# Shaping a minibinder against an ABM domain protein

The target is an ABM domain-containing protein from a Marinimicrobia bacterium. Its site is a helical surface, with acidic side chains around a greasy patch, beside a proline-bearing loop.

Target sequence: MSCIVIADFFVKPGGSEEFMEWANNDIFPGTRDYEGNVSIEAYVNQDDENQITFYEEWESRKHHEVYLEFRGTDGTMDYIEKMSENPPNIRYFDK

Starting binder, 83 residues: SLSREEKLEIIRQKIRAAAKKLKAKVKRIIEEAGGDPEKLAKARPRIDFWLDVFGLQVNGWVRKLSPEDQAEMRRLAREQLNQ

Here is the predicted structure of the unmutated complex.
């Protein structure tokens, strides 16, 4: 029933600390309050400090898709593109 | 409270503005590649990202509209990209 979402981000060299602070302080509180969010956390890849992964659990894939529609309208995607070397990758899994 | 037509006109204007921004971003990305095949290959995922963002924006704006109104707004969105 619930859905695991893995979002991989490829941050420009030197930007990962800022990206992590932005995620934890400016984004995740709103995400955790959004309908259907169960959890979200961000992790830095130990083998490449410029790769950051959001590990998320949502009540359903549809809940996450609606959440992304919201984020598409609030400037978040512009920030992600500015901070990123490559576009993010999102994958959905059964839990 | 806004009338149905006022809500639709707001959404139309958002779609037109977003399409204009998208086309400007795509043009800039292609120009930065300058015809270099390796740079063009790297540009395509960036273009695809912004196309996906445009789709998310439209979906969010039209979600609560009737199916008929959604279809009209999506037709406008496609028209804006083909200009």
């Amino acid at each position: 029933m619930s859905c695991i979402v893995i979002a991989d981000f490829f941050v420009k060299p030197g930007g990962s600390e800022e990206f992590m602070e932005w995620a934890n302080n400016d984004i995740f509180p709103g995400t955790r309050d959004y309908e259907g969010n169960v959890s979200i956390e961000a992790y830095v890849n130990q083998d490449d400090e410029n790769q950051i992964t959001f590990y998320e659990e949502w009540e359903s894939r549809k809940h996450h898709e609606v959440y992304l529609e919201f984020r598409g309208t609030d400037g978040t995607m512009d920030y992600i593109e500015k901070m990123s070397e490559n576009p993010p990758n999102i994958r959905y899994f059964d839990k | 409270s806004l009338s149905r037509e006022e809500k639709l006109e707001i959404i139309r204007q958002k779609i037109r503005a977003a399409a204009k921004k998208l086309k400007a971003k795509v043009k800039r990305i292609i120009e930065e590649a300058g015809g270099d095949p390796e740079k063009l290959a790297k540009a395509r995922p960036r273009i695809d990202f912004w196309l996906d963002v445009f789709g998310l924006q439209v979906n969010g704006w039209v979600r609560k509209l009737s199916p008929e109104d959604q279809a009209e707004m999506r037709r406008l969105a496609r028209e804006q990209l083909n200009q």

The binder meets the site mainly with its second helix (position 45 onward), while its first helix supplies K25. Every structure and every effect on binding here is a computed best guess, not a measurement. Each variant changes the baseline, the best binder so far.

## 1. Positions 25 and 63

Binder K25 and R63 form salt bridges with target D78 and E69, respectively. Is binding lost with K to H at position 25 and R to P at position 63?

Yes, predicted binding declines. H25 only grazes D78, P63 has no steady partner, and the binder shifts, losing contacts with target E69, G72 and T73. Removing two positive charges probably hurts, and proline may disturb the helix. The baseline stays.

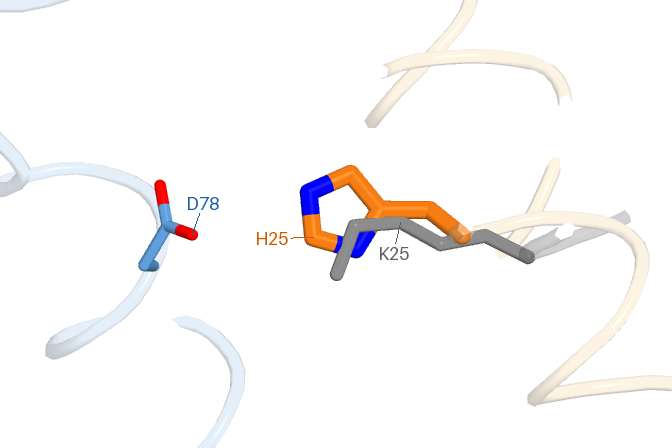
K to H at position 25 near target D78, with the old side chain gray, the new one orange and the target blue. The close-ups each come from a single predicted structure, whose polar contacts are dashed; the text goes by what most predictions agree on, which may be fewer bonds.

## 2. Positions 46 and 50

Binder R46 pairs with target E81 and rests on P87, while W50 covers target M77, D78 and E81. Would R to K at position 46 with W to N at position 50 be expected to raise or lower binding?

Raise it, most likely, and both changes carry forward. K46 keeps P87, N50 hydrogen-bonds to E81, and binder K25 now pairs with E81, though R63 loses its salt bridge. A small polar residue may suit this acidic spot better than a bulky ring.

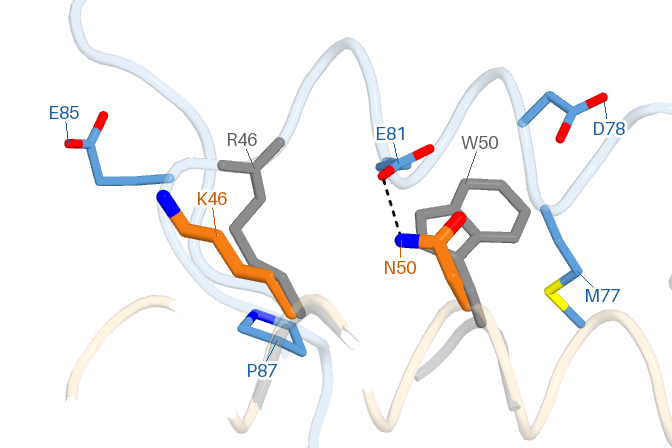
W to N at position 50 and R to K at position 46, with target M77, E81 and P87.

## 3. Positions 53 and 59

Binder V53 touches target M77, and N59 touches target E69. Up, down or flat: where does binding go with V to I at position 53 and N to R at position 59?

Up, by prediction, and both join the baseline. I53 reaches M77 and E81, and R59 adds a salt bridge to E69. Binder N50 also settles against E81, and L56 against M77. Fuller packing and charge pairing could each contribute.

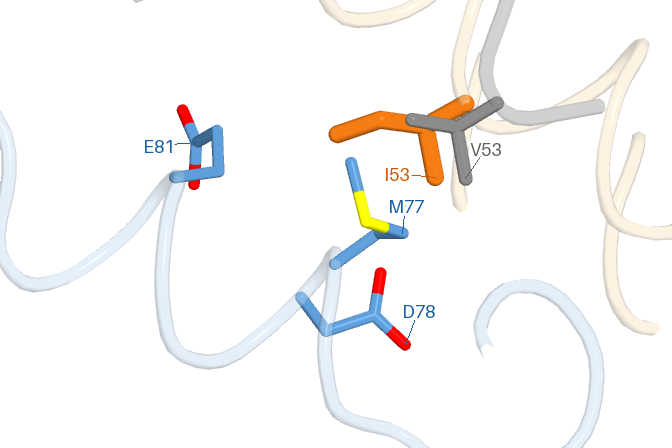
V to I at position 53, with target M77, D78 and E81.

## 4. Positions 49 and 59

Binder F49 lies against target M77, E81, P87 and P88, while R59 pairs with target E69. Do F to N at position 49 and R to H at position 59 strengthen the hold?

No, predicted binding gets far weaker, and the model cannot place the binder reliably. Losing a broad nonpolar contact and a charge pair together is a plausible cause.

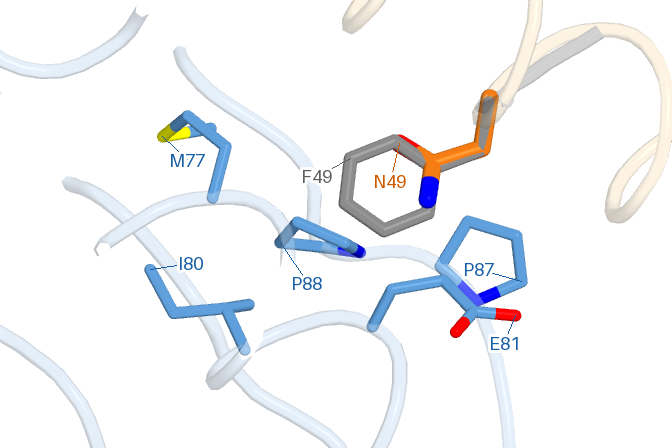
F to N at position 49, laid onto the baseline's pose, with target M77, E81, P87 and P88.

## 5. Positions 50 and 57

Binder N50 touches target E81, and Q57 lies over target G72. Would you expect N to W at position 50 with Q to K at position 57 to loosen the hold?

Yes, the modelled hold loosens greatly. W50 covers M77 and E81, and K57 stays on G72, but binder F49 and I53 lose E81, and L56 loses M77. The large ring may crowd out its neighbours, although the two changes cannot be separated.

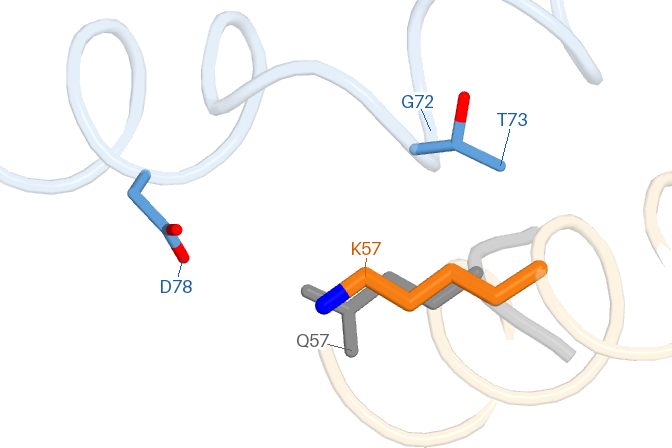
Q to K at position 57, with target G72, T73 and D78.

## 6. Positions 50 and 56

Binder N50 touches target E81, and L56 spans target L68, E69 and M77. What do N to W at position 50 and L to F at position 56 do to the complex?

They are predicted to weaken it. W50 meets E81 and P87, and F56 trades M77 for target E65. New polar contacts appear, including binder R28 with E81, yet F49 and I53 again lose E81. That repeated loss casts suspicion on tryptophan.

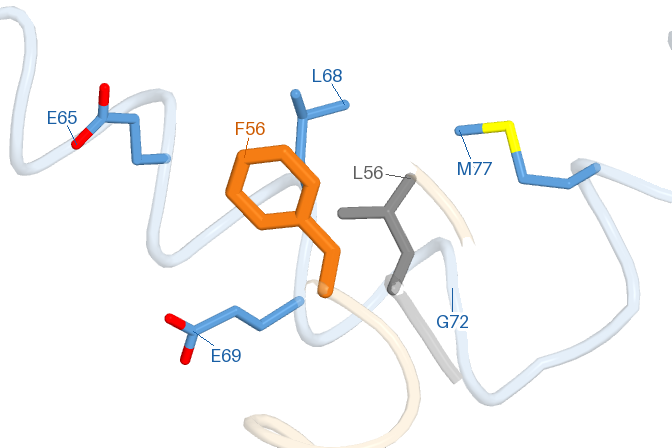
L to F at position 56, with target E65, L68, E69 and M77.

## 7. Positions 56 and 57

Binder L56 rests on target L68, E69 and M77, and Q57 on target G72. Is binding lost with L to I at position 56 and Q to R at position 57?

Yes, predicted binding falls sharply, with no trustworthy arrangement left. Isoleucine branches nearer the backbone and arginine is bulkier than glutamine, so either might fit poorly.

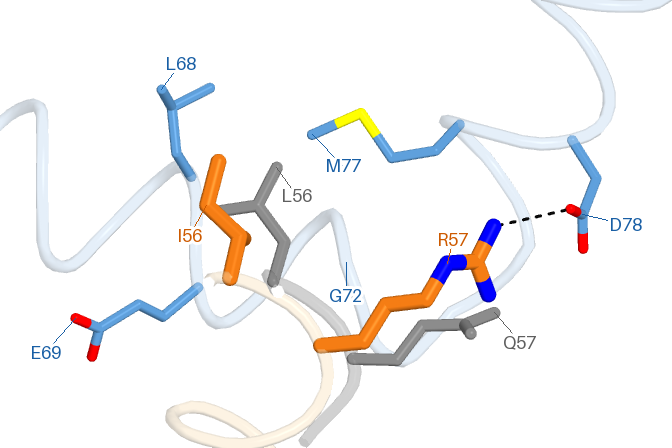
L to I at position 56 and Q to R at position 57, with target L68, E69, G72 and M77.

## 8. Positions 49 and 63

Binder F49 sits among target M77, E81, P87 and P88. In this baseline, R63 touches target V66 and pairs with E69. Should F to Y at position 49 with R to M at position 63 raise or lower binding?

Lower it, most likely by a lot, and the binder's placement becomes uncertain. Tyrosine's hydroxyl may not suit the greasy patch, and methionine cannot form a salt bridge.

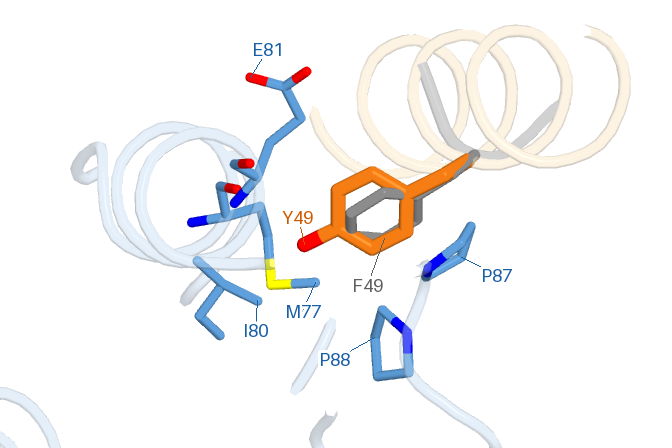
F to Y at position 49, laid onto the baseline's pose, with target M77, I80, P87 and P88.

## 9. Positions 49 and 63 again

Binder F49 and R63 start with those same contacts. Up, down or flat for F to T at position 49 and R to Y at position 63?

Far down, in the prediction, with no dependable complex. Threonine is probably too small to cover what the ring does, and the charge at position 63 is gone too.

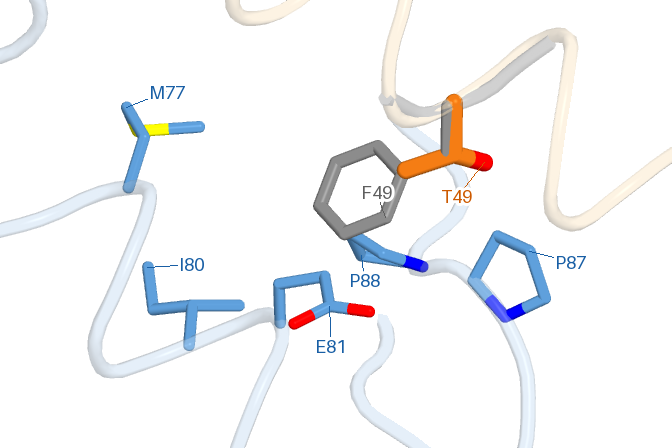
F to T at position 49, laid onto the baseline's pose, with target M77, I80, P87 and P88.

## 10. Position 32

Binder E32, in the first helix, has no steady contact with the target. Does E to K at position 32 strengthen the hold?

Yes, predicted binding strengthens, and K32 enters the baseline. It has no steady partner either, so contacts do not explain the gain. A more positive binder may simply suit this acidic target.

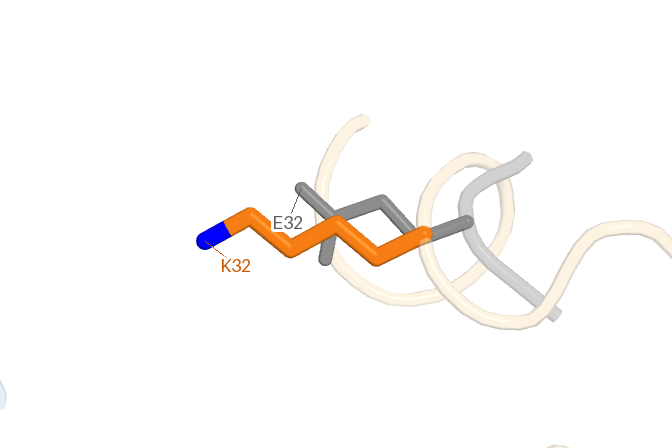
E to K at position 32, with no target residue close enough to draw.

## 11. Position 52

Binder D52 makes no lasting contact with the target. Would you expect D to Y at position 52 to loosen the hold?

No, the modelled hold is about the same. Y52 only brushes target L68 and M77, perhaps too lightly to matter. The baseline keeps D52.

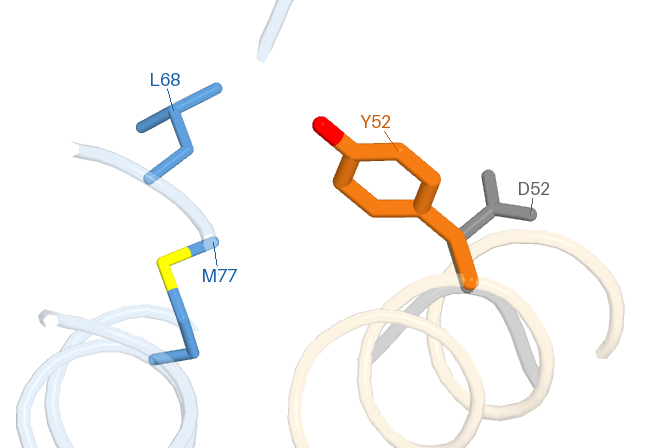
D to Y at position 52, with target L68 and M77.

## 12. Positions 49 and 50

Binder F49 now touches target I80 as well as M77, E81, P87 and P88, and N50 hydrogen-bonds to E81. What do F to I at position 49 and N to A at position 50 do to the complex?

They weaken it severely in the model, leaving no convincing fit. Isoleucine is greasy but lacks the ring's flat face, and alanine's side chain cannot hydrogen-bond. Either could be responsible.

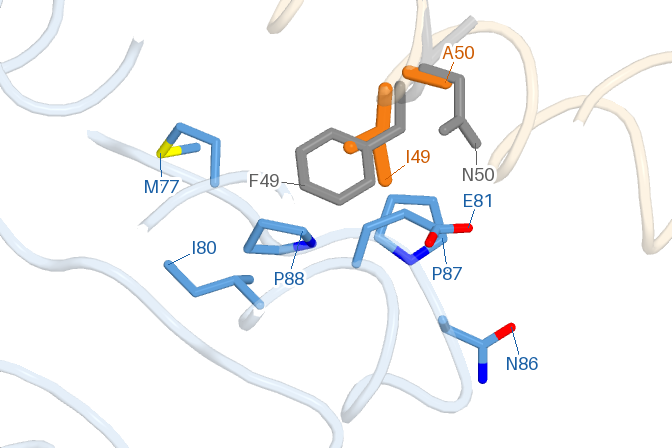
F to I at position 49 and N to A at position 50, laid onto the baseline's pose, with target M77, E81 and P87.

## 13. Positions 53 and 56

Binder I53 touches target M77 and E81, and L56 touches target L68, E69 and M77. Is binding lost with I to M at position 53 and L to Y at position 56?

Yes, predicted binding drops steeply, and the docking is unreliable. Both residues flanking M77 change shape, which may spoil a close fit.

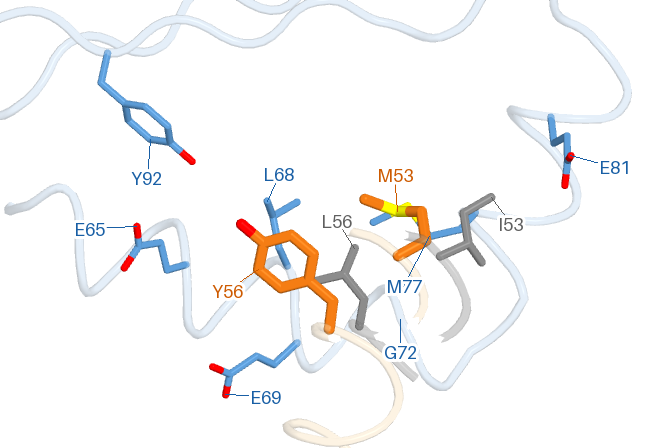
L to Y at position 56 and I to M at position 53, with target L68, E69, M77 and E81.

## 14. Positions 25 and 53

Binder K25 pairs with target E81, and I53 rests on M77 and E81. Would K to V at position 25 with I to F at position 53 be expected to raise or lower binding?

Lower it, most likely far, with no credible placement. Valine gives up the charge pair, and phenylalanine may be too bulky beside M77.

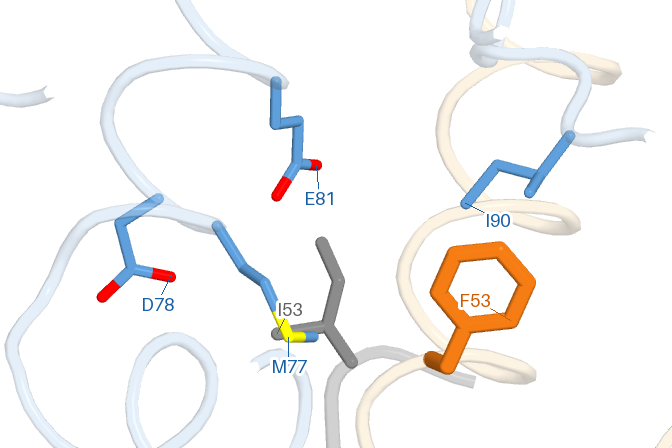
I to F at position 53, with target M77, D78 and E81.

## 15. Position 57

Binder Q57 lies over target G72. Up, down or flat for Q to N at position 57?

Steeply down, by prediction, and the binder has no secure position. This lone change keeps the amide but removes one carbon, suggesting that reach matters, or that asparagine suits the helix less well.

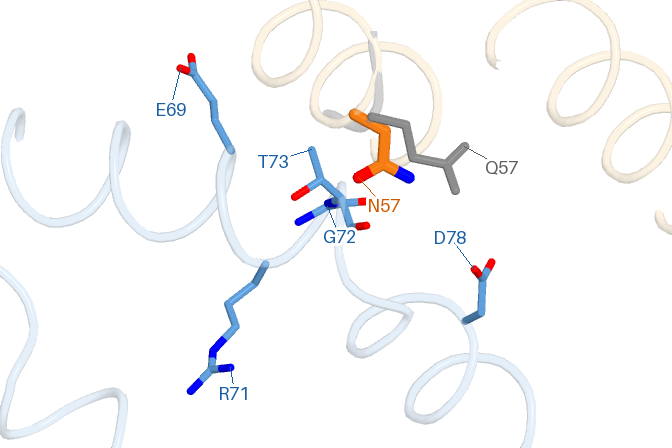
Q to N at position 57, laid onto the baseline's pose, with target G72, T73 and D78.

## 16. Positions 45 and 57

Binder P45 touches target P87, and Q57 touches target G72. Do P to K at position 45 and Q to E at position 57 strengthen the hold?

No, predicted binding is much weaker, with no well-defined complex. Glutamate could be repelled by nearby target D78, though the lysine may share the blame.

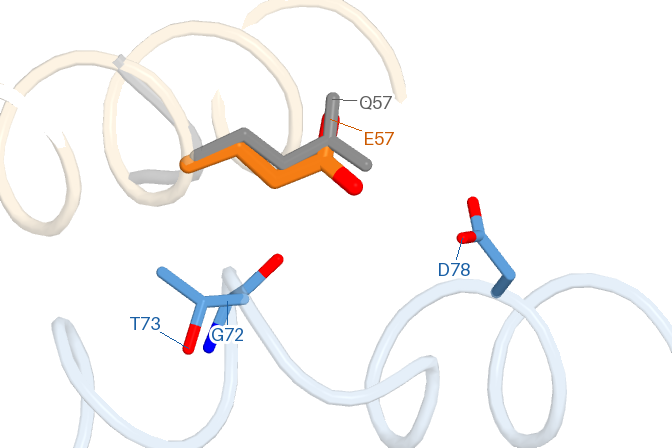
Q to E at position 57, laid onto the baseline's pose, with target G72, T73 and D78.

## 17. Positions 49 and 56

Binder F49 covers the patch from target M77 to P88, and L56 meets target L68, E69 and M77. Would you expect F to I at position 49 with L to F at position 56 to loosen the hold?

Yes, the modelled hold loosens drastically, and the placement cannot be trusted. Both positions remain nonpolar, so shape appears to matter beyond greasiness.

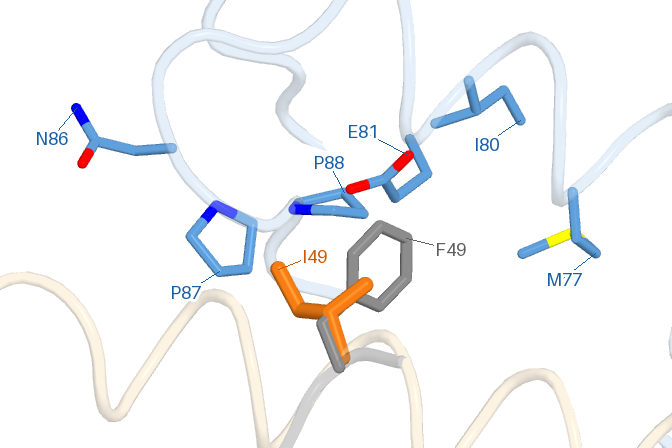
F to I at position 49, laid onto the baseline's pose, with target M77, I80, P87 and P88.

## 18. Positions 52 and 57

Binder D52 has no steady partner, and Q57 rests on target G72. What do D to Y at position 52 and Q to K at position 57 do to the complex?

They are predicted to strengthen it, and both carry forward. Y52 skims target L68 and M77, while K57 keeps G72 and gains a salt bridge to target D78. Tyrosine alone changed little, so lysine probably helps, perhaps with tyrosine's support. In variant 5, alongside W50, K57 lacked this bridge.

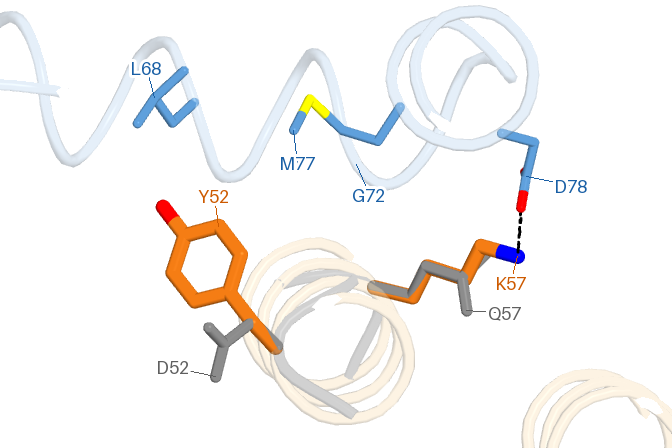
Q to K at position 57 and D to Y at position 52, with target L68, G72, M77 and D78.

## 19. Position 45

Binder P45 now only grazes target P87. Is binding lost with P to A at position 45?

No, predicted binding is roughly preserved. A45 rests on P87, and binder K42 pairs with target E85, but these added contacts bring no clear gain. The baseline keeps P45.

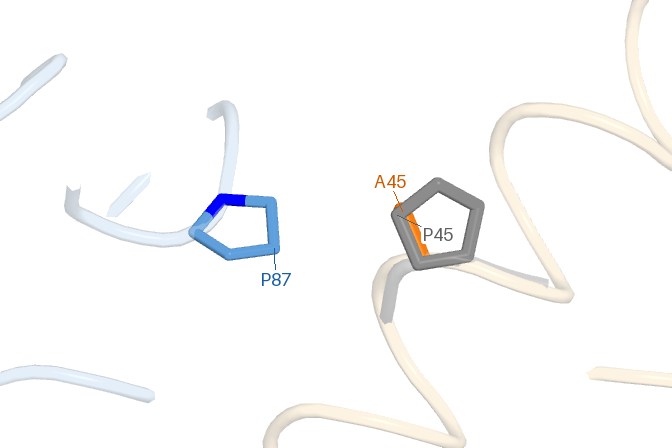
P to A at position 45, with target P87.

## What this target wants

The best design is variant 18, which combines the changes from variants 2, 3, 10 and 18. Its predicted binding is far better than the starting binder's, and its interface is modelled with confidence.

Final binder: SLSREEKLEIIRQKIRAAAKKLKAKVKRIIEKAGGDPEKLAKARPKIDFNLYIFGLKVRGWVRKLSPEDQAEMRRLAREQLNQ

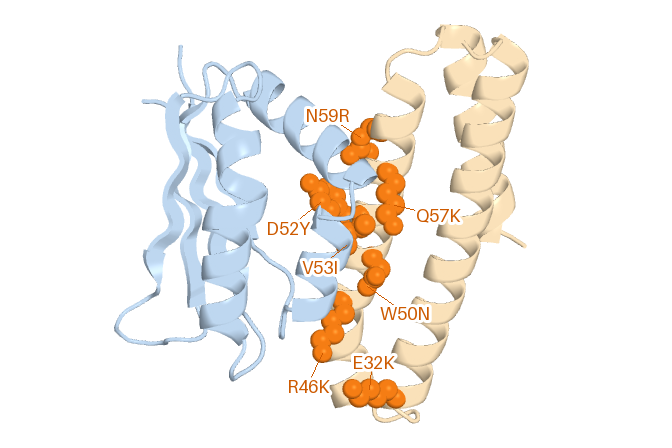
The final complex, with the target pale blue, the binder pale orange and side chains that differ from the start as orange spheres.

The predictions favor a closely fitted nonpolar core: binder F49 against target M77, I80, P87 and P88, with I53 and L56 flanking M77. Every variant replacing F49 or L56 fares worse, though each also carries a second change.

Around that core, they favor positive charges facing the target's acids: binder K25 to E81, K57 to D78 and R59 to E69, with K32 helping without direct contact. Small, polar N50 hydrogen-bonds to target E81. Binder K46, W61 and R63 line the rim, on target P87, T73 and V66, respectively. Positions 45 and 52 tolerate the substitutions tried there alone.

The predictions argue against shortening position 57 to asparagine. Less directly, since these changes come in pairs, they discourage an acid at position 57, tryptophan at position 50, rings at positions 53 and 56, and removing the positive charges at positions 25, 59 and 63.